The target is the mitochondrial 28S ribosomal protein S7 from Endopterygota, or possibly one domain of it.

Target sequence: MINHIMEKGKKKLARSLVEKAFENIKRAQIERYHLASSPEEKEKIELDPKKILYKAVENCMPILQLQPVKRGGITYQVPTPITDKRALFLSIKWLIEATNDKDRTIHFPEQFAWELLDAANNTGKVVKRKQDLHRLCEANRAYAHYRWS

Starting binder sequence: MSKKERRRRRMRSVMLFIIIQGELAKMPVSDDAVKDAFLQARAEISEMDDDDEDFKDQLKDLLDEAIDALEDGDFEDFLDEMEDEFEDFFDDQ

Predicted structure:
Amino acid sequence: MINHIMEKGKKKLARSLVEKAFENIKRAQIERYHLASSPEEKEKIELDPKKILYKAVENCMPILQLQPVKRGGITYQVPTPITDKRALFLSIKWLIEATNDKDRTIHFPEQFAWELLDAANNTGKVVKRKQDLHRLCEANRAYAHYRWS
Amino acid sequence: MSKKERRRRRMRSVMLFIIIQGELAKMPVSDDAVKDAFLQARAEISEMDDDDEDFKDQLKDLLDEAIDALEDGDFEDFLDEMEDEFEDFFDDQ
Repeated sequence: MINHIMEKGKKKLARSLVEKAFENIKRAQIERYHLASSPEEKEKIELDPKKILYKAVENCMPILQLQPVKRGGITYQVPTPITDKRALFLSIKWLIEATNDKDRTIHFPEQFAWELLDAANNTGKVVKRKQDLHRLCEANRAYAHYRWS
Repeated sequence: MSKKERRRRRMRSVMLFIIIQGELAKMPVSDDAVKDAFLQARAEISEMDDDDEDFKDQLKDLLDEAIDALEDGDFEDFLDEMEDEFEDFFDDQ
């Protein structure tokens, strides 16, 4: 007679949302792996959701920001390098914000999984947000020398 | 959005940031890099556009506790305590 396995205590909600997102990522990547037509394609598919998270965060880290600088009563948006620490913070913040900006019918773990998968593939809303910021920085490059003096 | 709703969203975001950064730390990275990420988040809260200094202090204290727990090797116990204390901030759908 197989002993009844006691149901584990429920995980806390916030951590369970993140763990459910990882399960969704793993399921999606395993499906891609099985549908891939060649061993070369299968080898390229990352199955570890934590590595997907790392890649997503890395791809969403900006290198430039716009800093307001006042000259002659006018405020200019000046392109300024971002520290690695702030870039990491912004990346995670933007991924959470993008996940929360969702259709009410979609649960957090499903949306977060899609945001991470998109970001890890260098696409999606957060990568676009980073790219739009860098485009604005390029448009304002003429003001870059206002950082000095 | 009401002041209460704004504070709920901010607390949720900080809790999720702590959890997500904790998962990143399980990869082969130094503990110093994780502590630096928490210290950066702490600095960002100080610059937050909110006049509720008691709430800002609450968020910073949470990050300080996360840093201490990471150094002391009891981070999972800290996460249990954090979610117990702030359980109402994550209402079910």

All structures and binding effects described here are predicted by a model, and none is an experimental finding.

The first design carries Met27Ala/Asp36Ser/Gln40Met/Phe86Tyr, and predicted binding is greatly improved. On binder helix 2, Met40 lies against target Lys85, Arg86 and Phe89, as the glutamine did, and its flexible, nonpolar chain may suit that ring and those aliphatic stems better. Ser36 stays beside target Lys85, Ala27 gives up target Lys51 and Tyr54, and Tyr86 makes no lasting contact. No substitution can be credited alone, and all pass into the parent sequence, the best design so far.

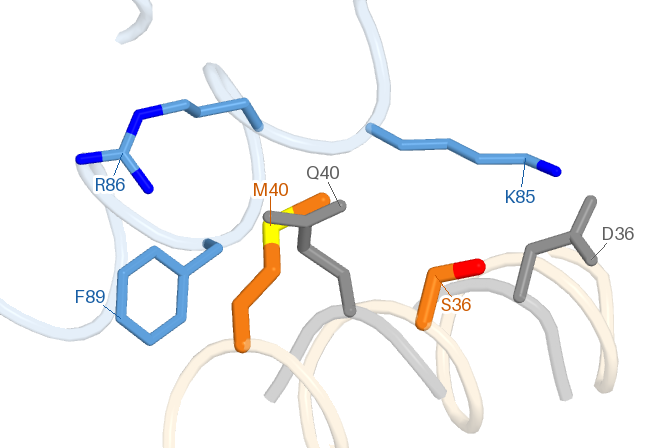
Gln40Met and Asp36Ser beside target Lys85, Arg86 and Phe89, with old side chains gray, new ones orange and target residues blue. In every panel, a dashed line is a polar contact in that particular model; the text counts only contacts that most of the models share.

With Ser13Asp/Val29Met/Asp92Asn, predicted binding is much weaker, so the parent sequence stays. Asp13, on binder helix 1, keeps the serine's hydrogen bond to target Asn100 but brings a charge against target Ile96, which may be costly. In the binder's loops, Met29 keeps target Leu88 but loses Tyr54, and Asn92 loses a marginal contact with target His107.

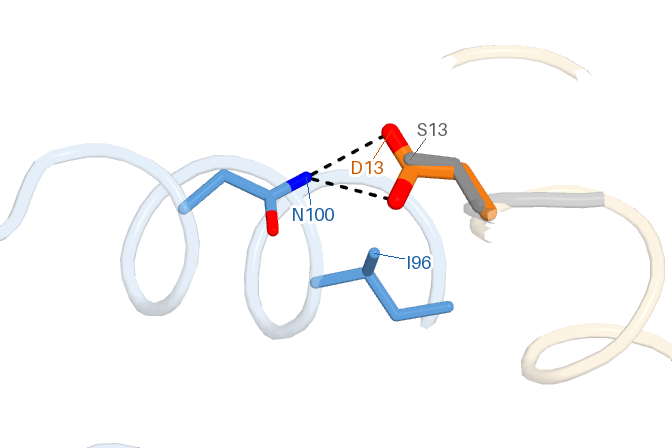
Ser13Asp with target Ile96 and Asn100.

Ser13Asp/Leu16Ile/Ala37Leu is expected to hurt considerably and is not kept. Ile16 adds target Ala14, Val18 and Ile96 to the leucine's contact with Phe108, while Leu37 extends from target Phe89 to Lys85 and Leu88. More contact is evidently no guarantee. Asp13 again sits against target Ile96, making it a suspect, though crowding at binder position 37 is also possible.

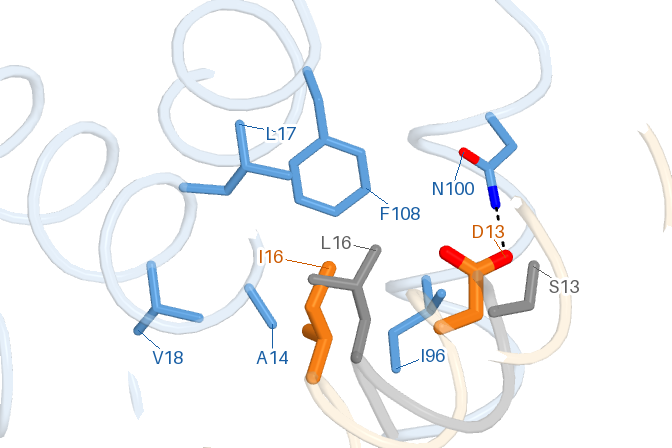
Leu16Ile and Ser13Asp with target Ala14, Leu17, Val18, Ile96, Asn100 and Phe108.

The predicted effect of Glu76Asp/Phe90Ala/Gln93Trp is strongly negative, and the design is dropped. On binder helix 4, the shorter Asp76 loses the salt bridge to target Arg15. Phe90 covered target Leu13, Ala14 and Leu17, whereas alanine reaches only Leu13. Trp93, at the binder's end, meets target Ala14 and Leu17 but loses a backbone hydrogen bond to His107, and apparently does not compensate.

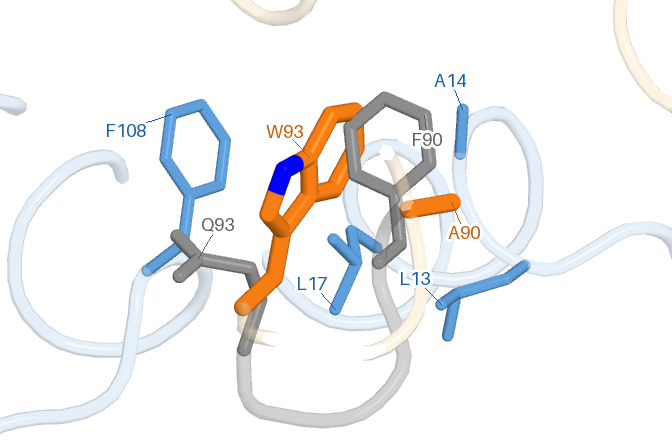
Gln93Trp and Phe90Ala with target Leu13, Ala14, Leu17 and Phe108.

Ser13Phe/Glu76Asp/Leu79Gln makes the binder far less likely to bind, by the model, and is discarded. Phe13 rests against target Lys93 and Ile96, but its ring cannot make the serine's hydrogen bond to Asn100. Binder Asp76 and Gln79 both lose target Arg15, which the old residues held by charge and by nonpolar contact, respectively.

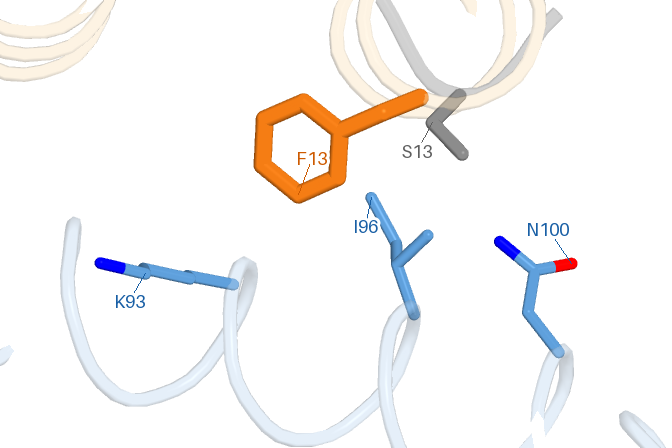
Ser13Phe with target Lys93, Ile96 and Asn100.

Next comes Met40Leu/Ala41Gly/Glu83Ser, which sharply reduces predicted binding and is set aside. Binder Glu83 formed a salt bridge with target Arg15 and hydrogen bonds to the backbone of Ala14 and Arg15. Serine is short and uncharged and only grazes this site, a plausible main cause. Leu40 also loses target Lys85, and Gly41 may loosen binder helix 2.

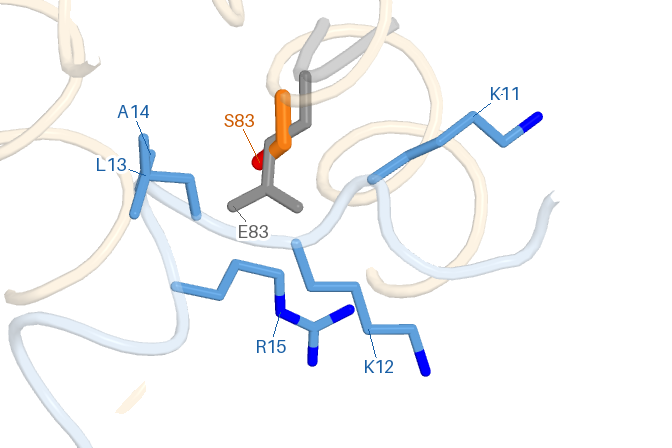
Glu83Ser with target Lys11, Lys12, Leu13, Ala14 and Arg15.

For Phe17His/Met40Ile/Glu44Gln, predicted binding is much weaker, and the parent sequence is retained. The model cannot place this binder reliably, so only the old contacts offer clues. Binder Phe17 lay against target Phe89, Ile92 and Ile96, a greasy surface probably ill suited to polar histidine. Gln44 lacks the charge that paired with target Arg86 and Lys93, and β-branched Ile40 may fit worse than methionine.

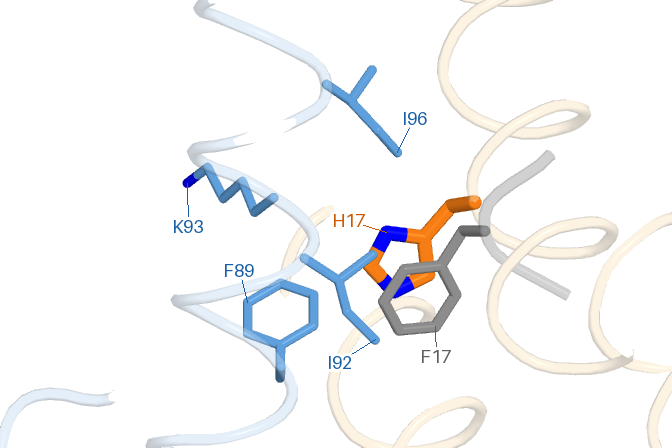
Phe17His with target Phe89, Ile92, Lys93 and Ile96.

Leu16Trp/Ala41Val/Asp91Asn leaves predicted binding essentially unchanged and is not adopted. Trp16 spreads from target Phe108 onto Ala14, Leu17, Val18 and Ile96, Val41 meets target Phe89 more fully, and Asn91 still just brushes target Leu13. There seems to be room for a large ring at binder position 16, although binder Ile19 loses target Ala14 and Arg15, perhaps offsetting any gain.

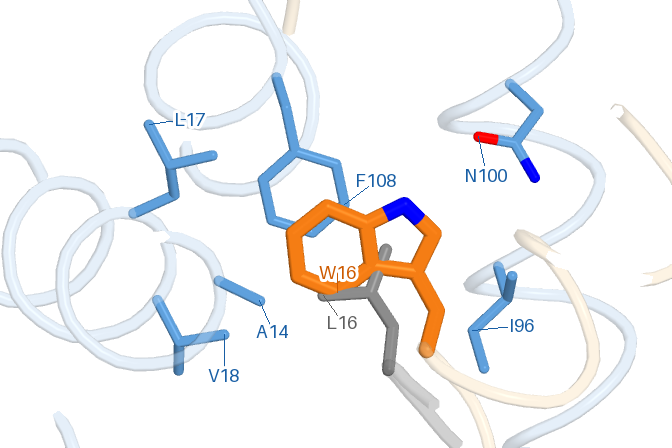
Leu16Trp with target Ala14, Leu17, Val18, Ile96, Asn100 and Phe108.

Glu44Leu/Asp80Tyr/Phe90Val has a large negative predicted effect and goes no further. No dependable complex emerges. Binder Glu44 paired with target Arg86 and Lys93, and binder Asp80 with target Arg15, and neither replacement can form a salt bridge. Val90 also offers less surface than the ring that covered target Leu13, Ala14 and Leu17.

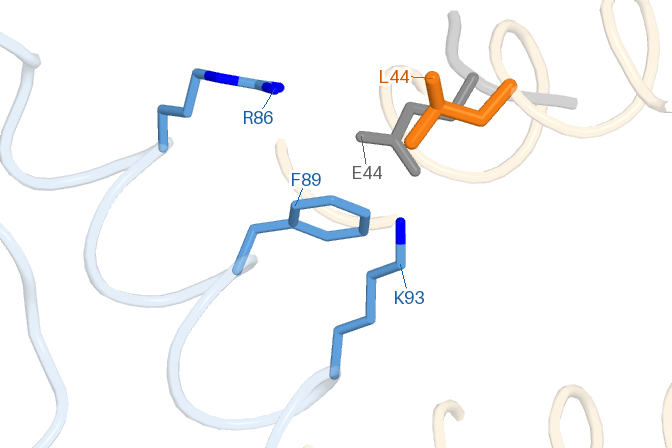
Glu44Leu with target Arg86, Phe89 and Lys93.

With Ala33Val/Ala37Trp/Leu79Phe/Asp84Glu, predicted binding falls steeply, and the parent sequence stands. The binder's placement is again uncertain, and every substitution adds bulk. Binder Ala37 sat against target Phe89 and Ala33 near Lys85 and Leu88, so larger residues may push the helices apart. Binder Leu79 against target Arg15, and Asp84 paired with target Lys11, may also have been a better fit than their replacements.

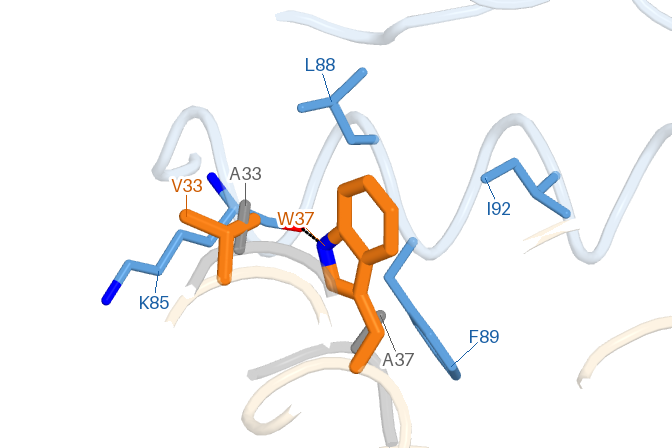
Ala37Trp and Ala33Val with target Lys85, Leu88, Phe89 and Ile92.

Ile20Leu/Ala41Arg/Leu79Tyr/Asp84Asn is expected to hurt badly and is rejected. On binder helix 1, Leu20 trades target Leu53 for Val18 while keeping Ile92, Ile96 and Phe112, and Tyr79 stays against target Arg15. The charges offer a likelier explanation: Arg41 comes close to target Lys93, which should repel it, and neutral Asn84 loses the salt bridge to target Lys11.

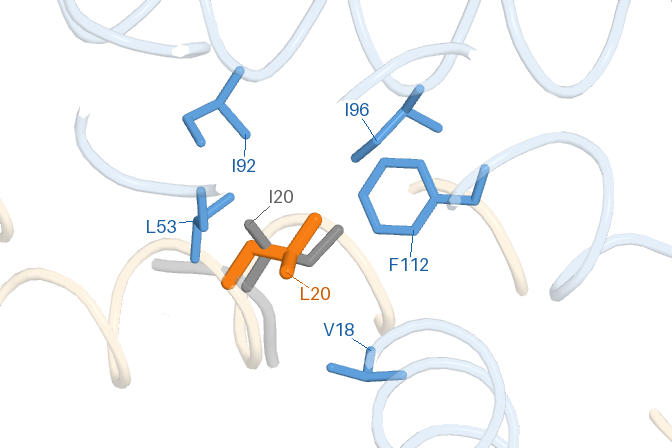
Ile20Leu with target Val18, Leu53, Ile92, Ile96 and Phe112.

Leu16Ile/Gln21Ala/Glu44Ala/Phe90Leu gives far weaker predicted binding and is not carried forward. The binder docks differently, with Ile16 moving from the leucine's place at target Phe108 to Leu53, Tyr54, Val57, Leu88 and Ile92. Ala21, Ala44 and Leu90 have no consistent partners. Losing the salt bridges of binder Glu44 and the ring of Phe90 together may leave too little to fix the original arrangement.

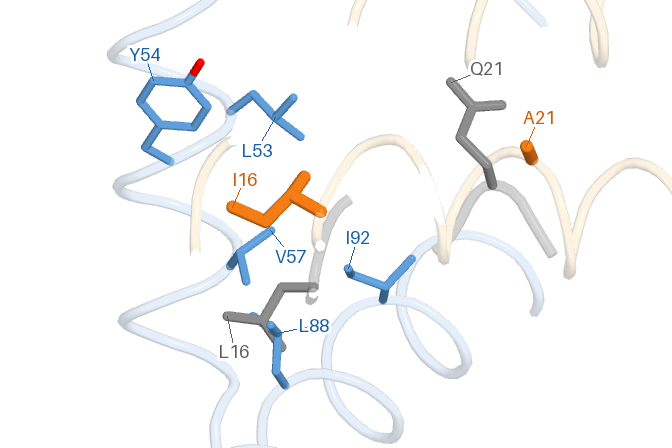
Leu16Ile and Gln21Ala with target Leu53, Tyr54, Val57, Leu88 and Ile92, the old binder superimposed on the new pose.

With Met15Ile/Leu16Ile/Pro28Gly, predicted binding is much stronger, and this design becomes the parent sequence. Ile16 keeps target Phe108 and adds Ala14 and Ile96, plausibly filling that nonpolar patch better. Ile15 just reaches target Ala14, while Gly28 loses target Tyr54 but may let the binder's loop relax. Leu16Ile also appeared in two designs with weaker predicted binding, so the gain belongs to this combination.

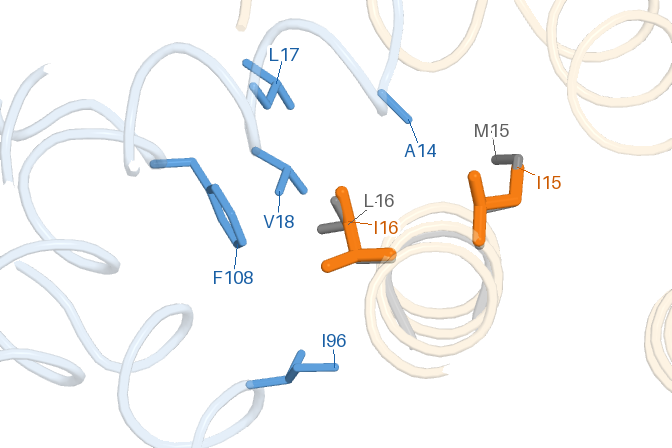
Leu16Ile and Met15Ile with target Ala14, Leu17, Val18, Ile96 and Phe108.

Leu24Lys/Ala37Val/Met40Val/Phe90His greatly reduces predicted binding, and the parent sequence is kept. The model settles on no trustworthy arrangement. Binder Leu24 touched target Leu53 and Ile92, where a lysine's charge would probably be poorly solvated. His90 replaces the ring against target Ala14 and Leu17 with a more polar one, and the valines, which favor helices less, take over positions facing target Phe89.

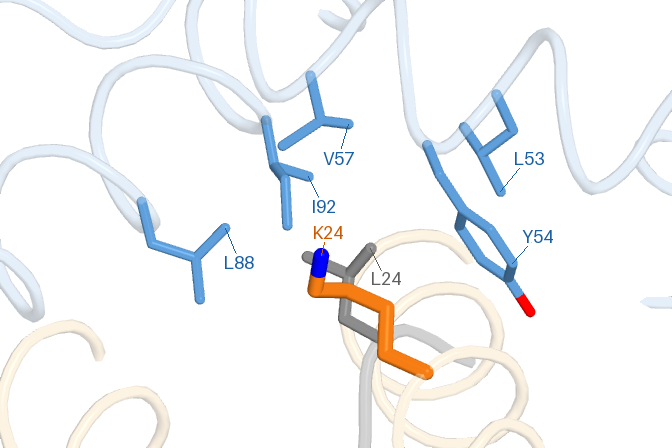
Leu24Lys with target Leu53, Tyr54, Val57, Leu88 and Ile92.

By the model, Ile19Thr/Ser36Gln/Glu44Thr/Glu87Tyr is much less likely to bind, so it too is dropped. The smaller, more polar Thr19 keeps target Arg15 and Val18 but loses Ala14. Thr44 still touches target Phe89 but forfeits the salt bridge to Lys93. These losses probably matter most, since Gln36 stays beside target Lys85 and binder position 87 is peripheral before and after.

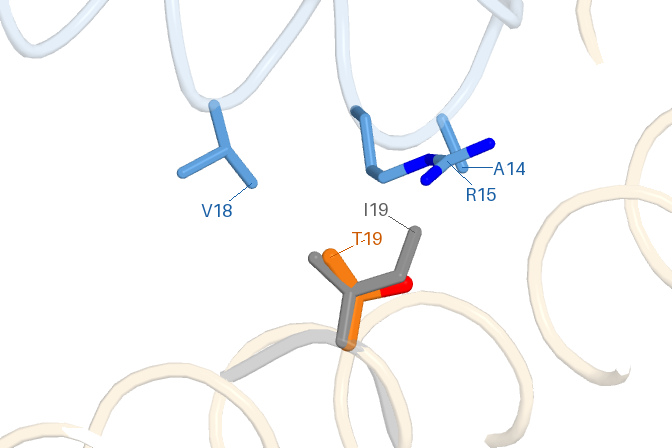
Ile19Thr with target Ala14, Arg15 and Val18.

For Phe17Leu/Gly22Ala/Leu24Phe/Met40Ala, predicted binding is about the same, and the parent sequence does not change. Leu17 preserves the contacts with target Phe89, Ile92 and Ile96, suggesting that nonpolar character matters more there than aromaticity. Phe24 adds target Tyr54, Val57 and Leu88, Ala40 loses target Lys85 and Arg86, and Ala22 has no regular partner. Gains and losses may cancel.

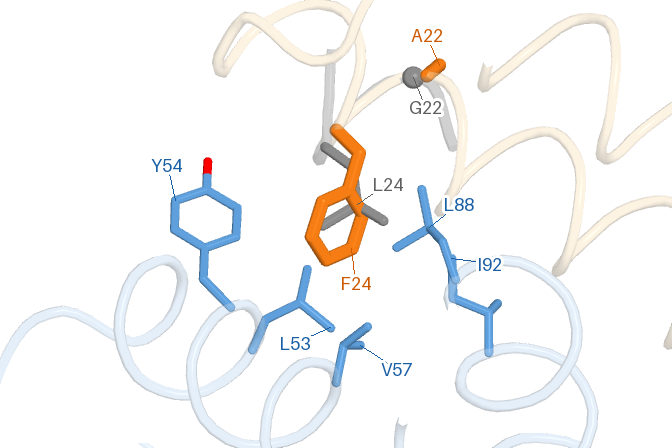
Leu24Phe and Gly22Ala with target Leu53, Tyr54, Val57, Leu88 and Ile92.

Ala37Tyr/Asp80Glu/Gln93Arg has a strongly negative predicted effect and is not retained. Tyr37 contacts target Lys85 and Leu88 in place of Phe89, and binder Asp32 loses its salt bridge to that lysine. Glu80 keeps its charge yet loses the salt bridge to target Arg15, suggesting that geometry matters as well. Arg93 leaves target Leu17 for His107.

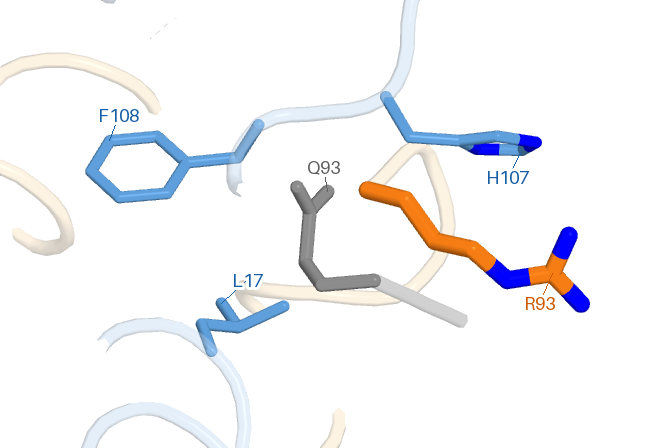
Gln93Arg with target Leu17, His107 and Phe108.

The best design overall combines Met27Ala/Asp36Ser/Gln40Met/Phe86Tyr with Met15Ile/Leu16Ile/Pro28Gly. Its predicted binding is far stronger than that of the starting binder, and the model is confident of its interface.

Final binder sequence: MSKKERRRRRMRSVIIFIIIQGELAKAGVSDDAVKSAFLMARAEISEMDDDDEDFKDQLKDLLDEAIDALEDGDFEDFLDEMEDEYEDFFDDQ

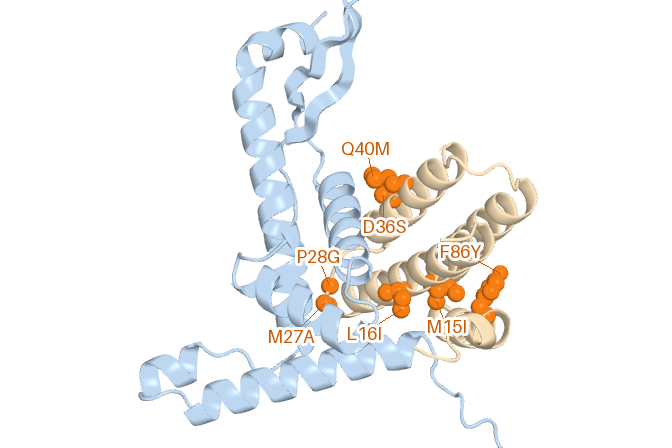
The final complex, with the target pale blue, the binder pale orange and side chains that differ from the start as orange spheres.

The predictions favor a nonpolar face on binder helix 1, where Ile16, Phe17, Ile19, Ile20 and Leu24 cover target Ala14, Val18, Leu53, Phe89, Ile92, Ile96, Phe108 and Phe112. Other hydrophobic residues appear tolerable at 16, 17 and 24. At the edges of this face, binder Ser13 hydrogen bonds to target Asn100, and binder Glu23 pairs with target Lys50.

Around that core, the model favors acids that meet the target's basic residues: binder Asp32 with Lys85, Glu44 with Lys93, and Asp80 and Glu83 with Arg15, Glu83 also holding the target backbone. It prefers a small alanine at binder position 37 and accommodates methionine at 40, both against target Phe89, with Leu79 against target Arg15 and Phe90 over target Ala14 and Leu17.

Because substitutions always come in groups, the cautions are inferences. The predictions argue against polar or charged residues in the nonpolar face, replacing binder Ser13 with aspartate or phenylalanine, adding bulk at 37, putting positive charge near target Lys93, and giving up binder Glu44, Phe90 or the acids around target Arg15.